Substitutions in a minibinder against a head-tail adaptor protein

Target, head-tail adaptor protein: MSDTAPRNPTGAPQMLADALLRSVGGTSAQLRVSATTTDGNMSELGLVANQLAEVVLSPAAMRKLRPRYQEGGASQWELLLSATSVEQQVAALELGDALALFAMTLTVMVAGQEYLIESVASNEAFGQVYLYRLLLRETGQKGV

Starting binder: DDFFLSEDGVFLIDVLLKILKEVLSSGIKSAEDMLEIAKKYEKNSDFSPKQKELFKRLVKIMYEVFEKYFEKKKNQ

Structure prediction before any mutation:
């Protein structure tokens, strides 16, 4: 009886966050995730460099930040991601957590535009993450 | 289309996230309780007429989700 929080059903925070993402126009994002081999000999043949996985996350919502505190700086973007979608991919790739997934991410594709991850934040309720928020910066490169 | 790229989208998403956080932390028992929280934020936010219209639409969608969630839990 150490928790004074009200009773909450499993998955409710994630369900509500997903509804919010869908209600604001819902999109998807693709992470280009680097895969590494355990054998250095294979990397010498270039096989490690060609092992990229594309991870699709949905629902997602993208917005451009108008910096009130960063006037003169480059425009920044915020990508809001379904925590349910992220956790599904973390499990599929057998990773320890979402931060491992984002650390392995080389670039993020949204609506044909490529971005770099500058930071990761999460929103939590009752010890569960219900939303991930990625601060992104444009690479100047368009995805093909 | 580009709602999220506008200043209206940035502001409204921030308000909606605050509402979501308060709903999850307060232990509300009905979709009507969520509406009271949203009404509080609408009253305390300086919304333009366009922002009010978009906010009401988004809150209505969230209400429908909460209503289904609480209706399912009550019927069990």
């Amino acid at each position: 009886m150490s928790d004074t929080a009200p009773r909450n059903p499993t998955g409710a925070p994630q369900m509500l966050a997903d509804a919010l993402l869908r209600s604001v126009g819902g999109t998807s994002a693709q992470l280009r995730v680097s895969a590494t081999t355990t054998d250095g000999n294979m990397s010498e043949l270039g096989l490690v460099a060609n092992q990229l996985a594309e991870v699709v996350l949905s629902p997602a919502a993208m917005r451009k930040l108008r910096p009130r505190y960063q006037e003169g700086g480059a425009s920044q973007w915020e990508l809001l991601l379904s925590a349910t979608s992220v956790e599904q991919q973390v499990a599929a790739l057998e990773l320890g957590d979402a931060l491992a997934l984002f650390a392995m991410t080389l670039t993020v594709m949204v609506a044909g535009q490529e971005y770099l991850i500058e930071s990761v934040a999460s929103n939590e309720a009752f010890g569960q993450v219900y939303l991930y928020r990625l601060l992104l910066r444009e690479t100047g490169q368009k995805g093909v | 289309d580009d709602f999220f790229l506008s200043e209206d989208g940035v502001f409204l998403i921030d308000v909606l996230l605050k509402i979501l956080k308060e709903v999850l932390s307060s232990g509300i028992k009905s979709a009507e309780d969520m509406l009271e929280i949203a009404k509080k934020y609408e009253k305390n936010s300086d919304f333009s007429p366009k922002q009010k219209e978009l906010f009401k639409r988004l809150v209505k969608i969230m209400y429908e989700v909460f209503e289904k969630y609480f209706e399912k839990k009550k019927n069990q």

All structures here are computed, and every statement about binding is a prediction drawn from a modeled interface, not a measurement.

The first mutant carries Ile13→Asn in helix 1 of the binder, where the isoleucine packs against target Arg63. For this variant, the predicted strength of binding shrinks, and the starting design remains the parent sequence. The mutant cannot be placed reliably on the target. A polar amide is probably a poor replacement for a hydrocarbon side chain at this spot.

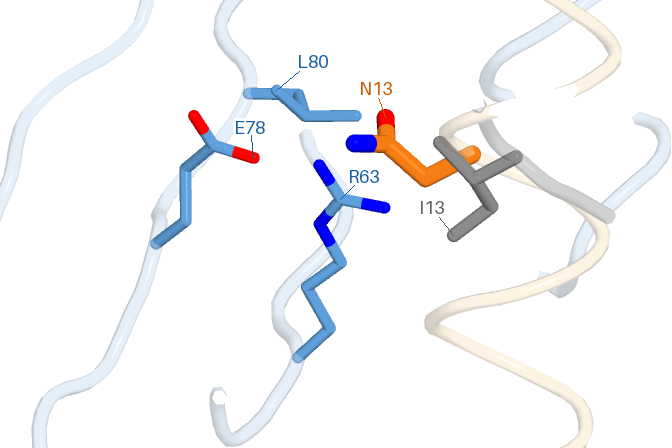
Ile13→Asn overlaid on the earlier pose near target Arg63, Glu78 and Leu80, with the old side chain gray, the new one orange and target residues blue. These views use one predicted model apiece and draw its polar contacts as dashes; the description keeps to bonds found in a majority of the models.

Next come Asp14→Ile in helix 1 and Phe66→Gln and Tyr69→Ser in helix 3. Asp14 forms a salt bridge with target Arg63, Phe66 lies against target Leu16, and Tyr69 covers target Pro9 and Ala12. Against the parent sequence, predicted binding is worse. No dependable pose emerges. A charge pair and both aromatic rings go at once, so any of these losses could be responsible.

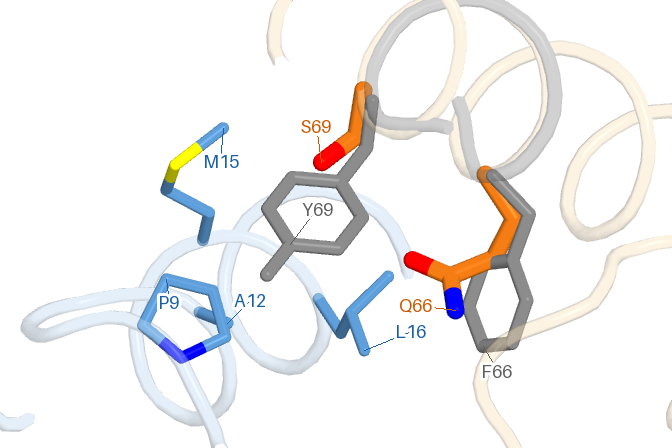
Tyr69→Ser and Phe66→Gln overlaid on the earlier pose, with target Pro9, Ala12, Met15 and Leu16.

Leu16→Lys and Ser26→Glu in helix 1 are combined with Ile61→Met in helix 3. The leucine meets target Leu20, the serine has no lasting contact, and the isoleucine rests on target Ser23. In summary, the prediction is a setback. The binding mode is uncertain. A lysine charge beside a target leucine is a plausible cause, though it is not tested alone.

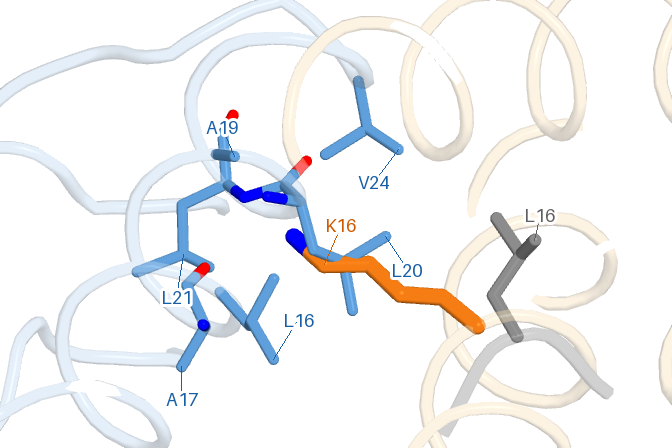
Leu16→Lys overlaid on the earlier pose, with target Leu16, Ala17, Ala19, Leu20, Leu21 and Val24.

Asp14→Ala and Tyr69→Arg replace the binder's salt bridge partner for target Arg63 and its ring over target Pro9 and Ala12. For this pair, the expected strength of binding falls. Again the model settles on no convincing pose. Alanine cannot pair with a charge, and arginine may suit a small nonpolar patch less well than a ring does.

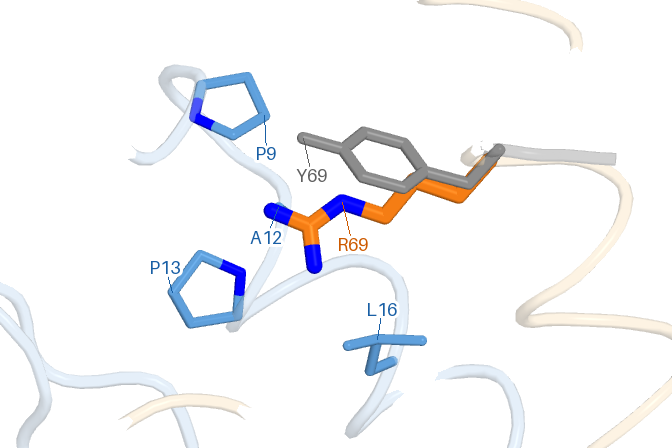
Tyr69→Arg overlaid on the earlier pose, with target Pro9, Ala12, Pro13 and Leu16.

Glu7→Leu changes a helix 1 residue that only grazes target Arg66. Mutant and parent sequence are about equivalent in the prediction, and the parent is kept. The leucine finds no regular partner on the target, which suggests that this position adds little to the interface.

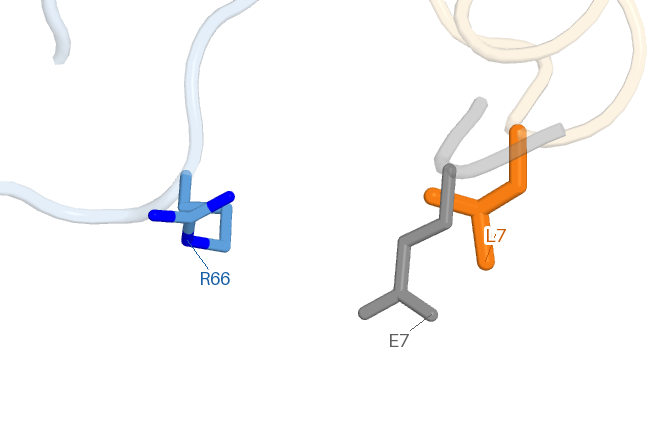
Glu7→Leu beside target Arg66.

The next mutant has Leu5→Ile in the binder's opening loop, with Val10→Ile and Ile13→Leu in helix 1. Leu5 lies on target Trp77, Val10 brushes target Arg63 and Lys64, and Ile13 leans on that same arginine. Overall, this is a predicted neutral change and is not retained.

The binder shifts. Ile5 packs against target Leu20, Val24, Ala61, Arg63 and Leu80, and its backbone hydrogen-bonds to that of target Met62. Ile10 meets target Arg63 and Leu80, while Leu13 meets target Leu20. However, the Asp14 salt bridge disappears, as does the packing of binder Leu16 and Leu17 on target Leu20. Gains and losses appear to cancel.

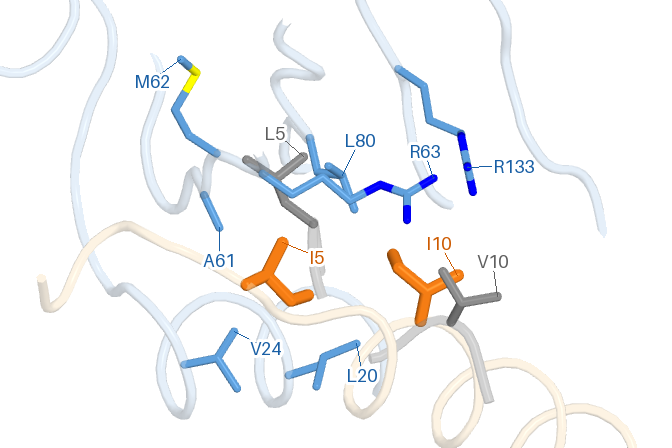
Leu5→Ile and Val10→Ile, with the old binder overlaid on the new pose, among target Leu20, Val24, Ala61, Met62, Arg63, Leu80 and Arg133.

Phe66→Leu alters the helix 3 residue that sits against target Leu16. For this variant, the predicted strength of binding grows greatly, and it becomes the parent sequence. Leu66 keeps the same partner, but the pose moves: binder Phe4 leaves target Met62, and binder Val65 leaves target Ala19. The contacts alone do not explain the gain. Perhaps a smaller, still hydrophobic side chain lets the binder seat better against the target helix.

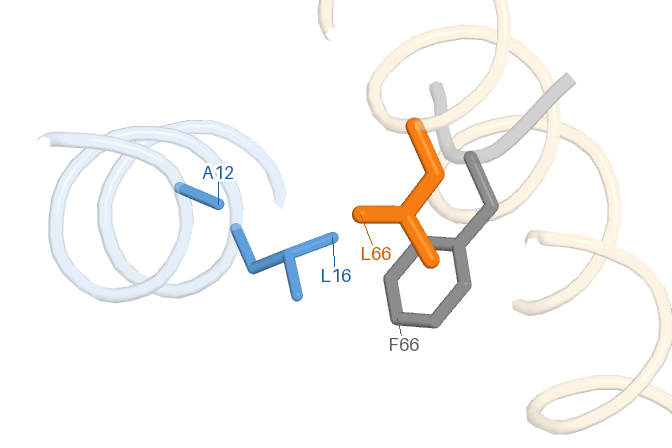
Phe66→Leu with target Ala12 and Leu16.

Arg57→Lys and Phe70→Leu both fall in helix 3, at positions without a persistent target contact. Relative to the parent sequence, predicted binding is better, and both substitutions are carried forward. Neither new residue engages the target steadily either. The effect may be indirect, through the binder's own packing, and it cannot be assigned to one substitution.

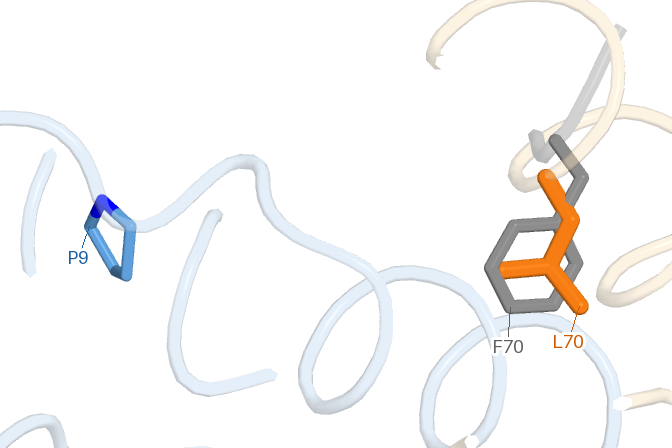
Phe70→Leu near target Pro9.

Asp14→Ser replaces the helix 1 carboxylate that pairs with target Arg63. The predicted result is a large setback. Serine still hydrogen-bonds to the arginine, but a neutral hydroxyl evidently cannot stand in for the salt bridge. This single substitution points to the negative charge as important, in keeping with the earlier isoleucine and alanine mutants.

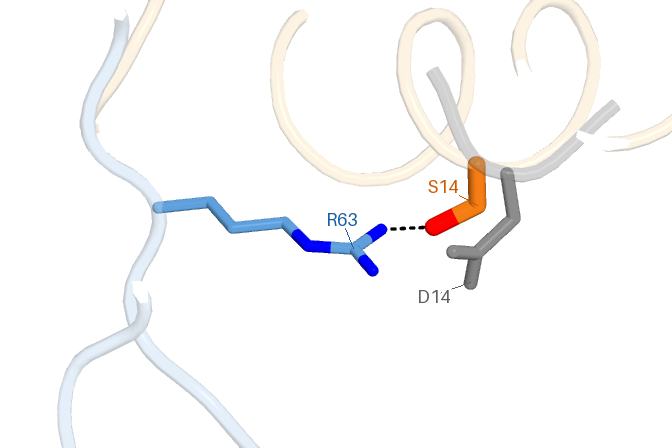
Asp14→Ser with target Arg63.

Leu5→Asp changes a loop residue that now lightly touches target Met62, Arg63 and Trp77. For this variant, the computed strength of binding drops sharply. Asp5 only skims the tryptophan, although binder Phe3 gains target Val24 and binder Phe4 gains target Thr27 and Met62. The loss is large for such light contacts. A carboxylate may be costly in these partly nonpolar surroundings, or it may rearrange the loop.

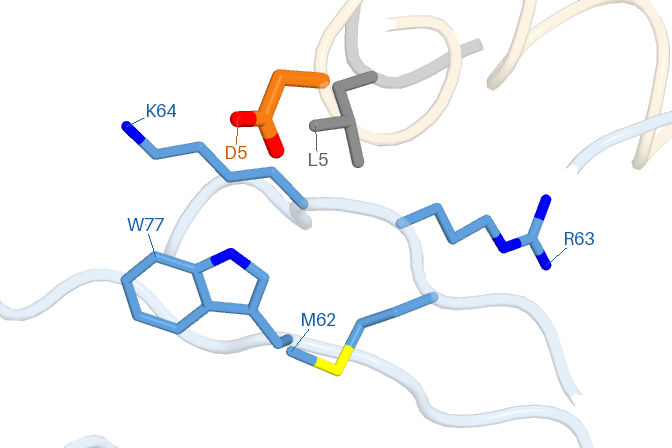
Leu5→Asp with target Met62, Arg63, Lys64 and Trp77.

Leu16→Thr in helix 1 is paired with Val65→Leu in helix 3. The original leucine packs on target Leu20, and the valine on target Met15 and Leu16. Compared with the parent sequence, predicted binding is far worse. Both new residues keep those partners, and binder Leu58 and Met62 even gain target Leu20 and Leu16, respectively, so the contacts offer no clear explanation. Threonine's smaller nonpolar surface and weaker helix preference could matter, as could crowding by Leu65.

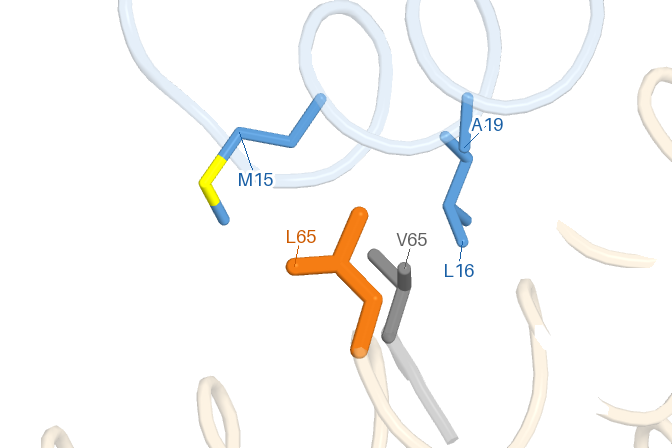
Val65→Leu with target Met15, Leu16 and Ala19.

Val10→Gln in helix 1 comes with Leu58→Val and Tyr69→Trp in helix 3. Val10 grazes target Arg63 and Lys64, Leu58 covers target Ser23 and Val24, and Tyr69 lies over target Gly11, Ala12 and Met15. Taken together, the substitutions are a predicted improvement, and this mutant is the new parent sequence.

Gln10 hydrogen-bonds to the backbone of target Met62 and Lys64 and packs along target Arg63 and Lys64. Val58 retains only the serine, while Trp69 covers the same patch as the tyrosine. Binder Leu17 gains target Leu80, and binder Leu20 and Met62 both gain target Leu20. An amide is well suited to the exposed backbone of a strand, which may contribute, but no substitution here is isolated.

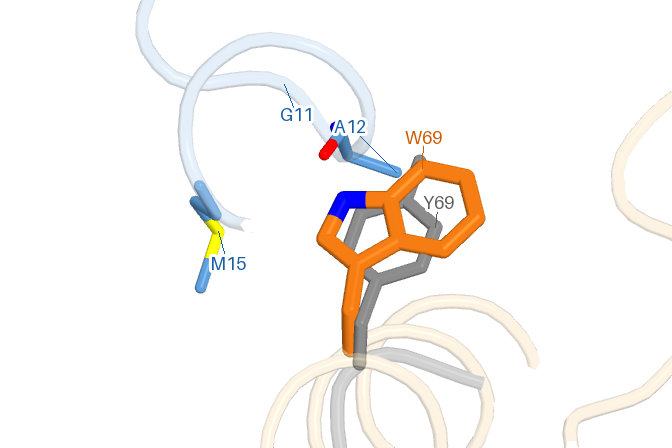
Tyr69→Trp over target Gly11, Ala12 and Met15.

Leu5→Val and Met62→Val shorten a loop residue that brushes target Met62 and Trp77 and a helix 3 residue that packs on target Leu20. For this variant, the expected strength of binding shrinks greatly. Val62 touches target Leu16, Ala19 and Leu20, but Val5 loses steady contact, and Gln10 loses its hydrogen bond to the target Met62 backbone. Looser attachment along that strand may be to blame, or valine's poor fit in a helix.

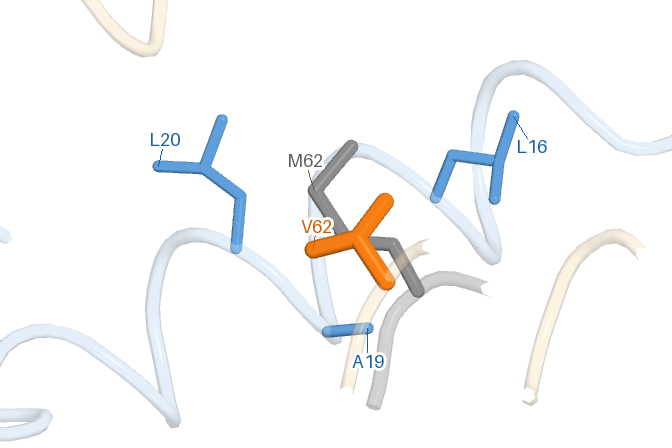
Met62→Val with target Leu16, Ala19 and Leu20.

Ile28→Val, in the loop after helix 1, is combined with Val58→Met in helix 3. Ile28 packs on target Pro13 and Phe126, and Val58 on target Ser23. Measured against the parent sequence's prediction, the mutant's is worse. Val28 keeps the phenylalanine but no longer reaches the proline. Met58 adds target Val24, while binder Met62 loses target Leu20. The lost hydrophobic packing probably outweighs the addition.

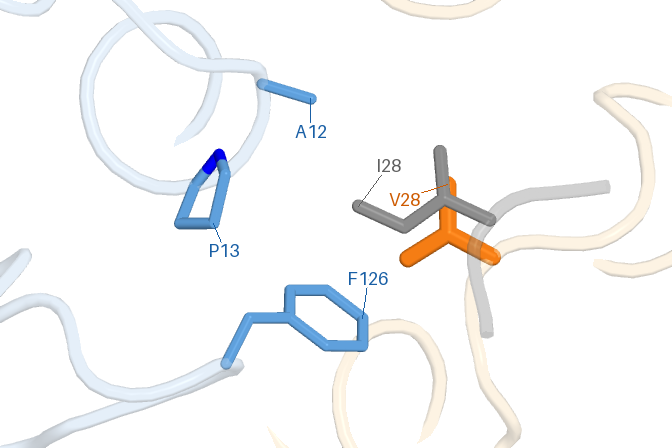
Ile28→Val with target Ala12, Pro13 and Phe126.

Leu17→Phe in helix 1 and Met62→Glu in helix 3 change residues that both touch target Leu20, with Leu17 also reaching target Leu80. The net prediction is a neutral change, so the parent sequence stays. Phe17 keeps these partners and extends to target Leu21 and Leu131. Glu62 packs on target Leu16 and Leu20 and hydrogen-bonds to the latter's backbone. Both may be tolerated, or the ring's extra packing may offset the cost of a charge near leucines.

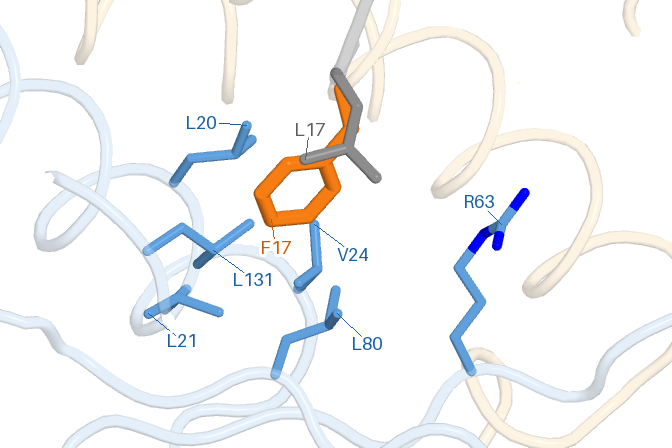
Leu17→Phe among target Leu20, Leu21, Val24, Arg63, Leu80 and Leu131.

Glu7→Gln, Ile13→Thr and Leu20→Ile all lie in helix 1. Glu7 skims target Arg66, Ile13 now packs on target Val24, and Leu20 sits among target Leu16, Ala17, Leu20 and Tyr130. For this variant, the predicted strength of binding declines.

Gln7 has no stable contact, Thr13 touches its surroundings only lightly, and Ile20 loses target Ala17. Binder Gln10 gives up its bond to the target Met62 backbone, binder Leu17 leaves target Leu80, and binder Met62 trades target Leu20 for Leu16. Helix 1 seems to fit less snugly, consistent with the earlier result for a polar residue at position 13.

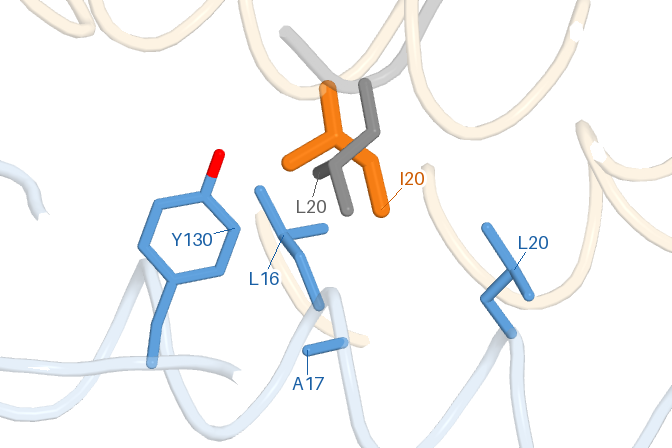
Leu20→Ile with target Leu16, Ala17, Leu20 and Tyr130.

Ile61→Asn and Val65→Ile are both in helix 3, where Ile61 brushes target Ala19 and Ser23 and Val65 rests on target Met15 and Leu16. Predicted binding is about equivalent to that of the parent sequence, which is kept. Asn61 hydrogen-bonds to the serine, and Ile65 exchanges target Leu16 for Ala19. Binder Ile13 picks up target Arg63, and binder Trp69 picks up target Pro9. A polar residue at position 61 is probably acceptable because it finds a hydroxyl partner.

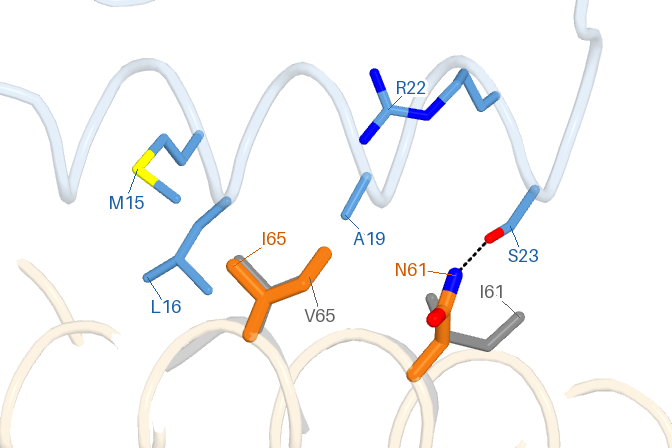
Val65→Ile and Ile61→Asn with target Met15, Leu16, Ala19, Arg22 and Ser23.

Gln10→Ser and Trp69→Tyr replace the helix 1 amide bonded to the backbone of target Met62 and Lys64 and the helix 3 ring over target Gly11, Ala12 and Met15. In sum, the change is predicted to be neutral, and it is not adopted. Ser10 still bonds to the target Lys64 backbone and uses its own backbone to bond to target Arg63. Tyr69 covers the same patch. Binder Leu17 loses target Leu20, while binder Leu5, Ile13 and Val65 gain target Met62, Arg63 and Ala19, respectively. The smaller residues seem able to fill much the same roles.

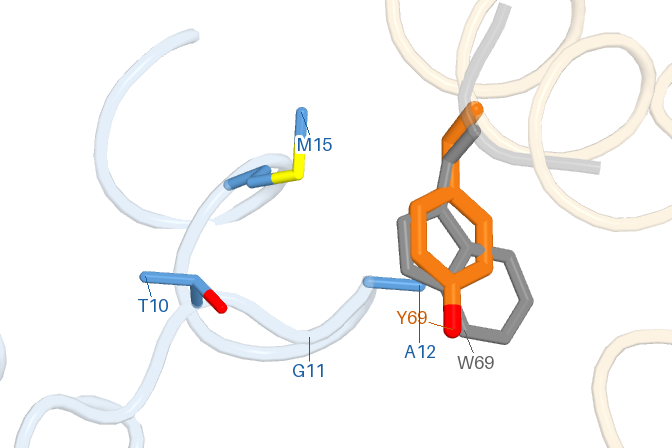
Trp69→Tyr with target Thr10, Gly11, Ala12 and Met15.

The best design overall carries Val10→Gln, Arg57→Lys, Leu58→Val, Phe66→Leu, Tyr69→Trp and Phe70→Leu. Its interface is modeled with confidence, and it is predicted to bind far better than the starting binder.

Final binder: DDFFLSEDGQFLIDVLLKILKEVLSSGIKSAEDMLEIAKKYEKNSDFSPKQKELFKKVVKIMYEVLEKWLEKKKNQ

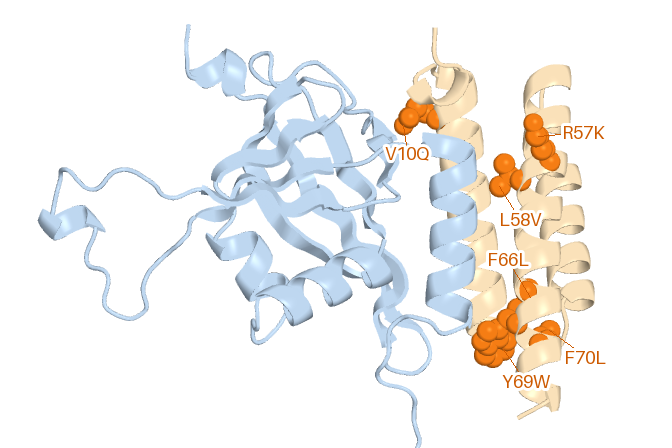
The final complex, with the target pale blue, the binder pale orange and side chains that differ from the start as orange spheres.

For this target, the predictions favor a broad hydrophobic face with a polar anchor beside it. Binder Ile13, Leu16, Leu17 and Leu20, together with Met62, Val65 and Leu66, cover the target helix around Leu16, Leu20 and Val24. Binder Phe4 also meets target Val24, while binder Leu24 and Ile28 reach target Pro13 and the region of Ala125, Phe126 and Tyr130. Leucine is strongly preferred to phenylalanine at binder position 66, and either tryptophan or tyrosine suits position 69, over target Gly11, Ala12 and Met15. The anchor is binder Asp14 paired with target Arg63, supported by glutamine or serine at position 10 bonding to the neighboring target backbone.

The predictions argue against removing the charge at binder position 14, placing aspartate at 5, or placing asparagine at 13. With less certainty, since these were changed only in combination, they also disfavor lysine or threonine at 16, a shorter side chain at 28, and a nonaromatic residue at 69.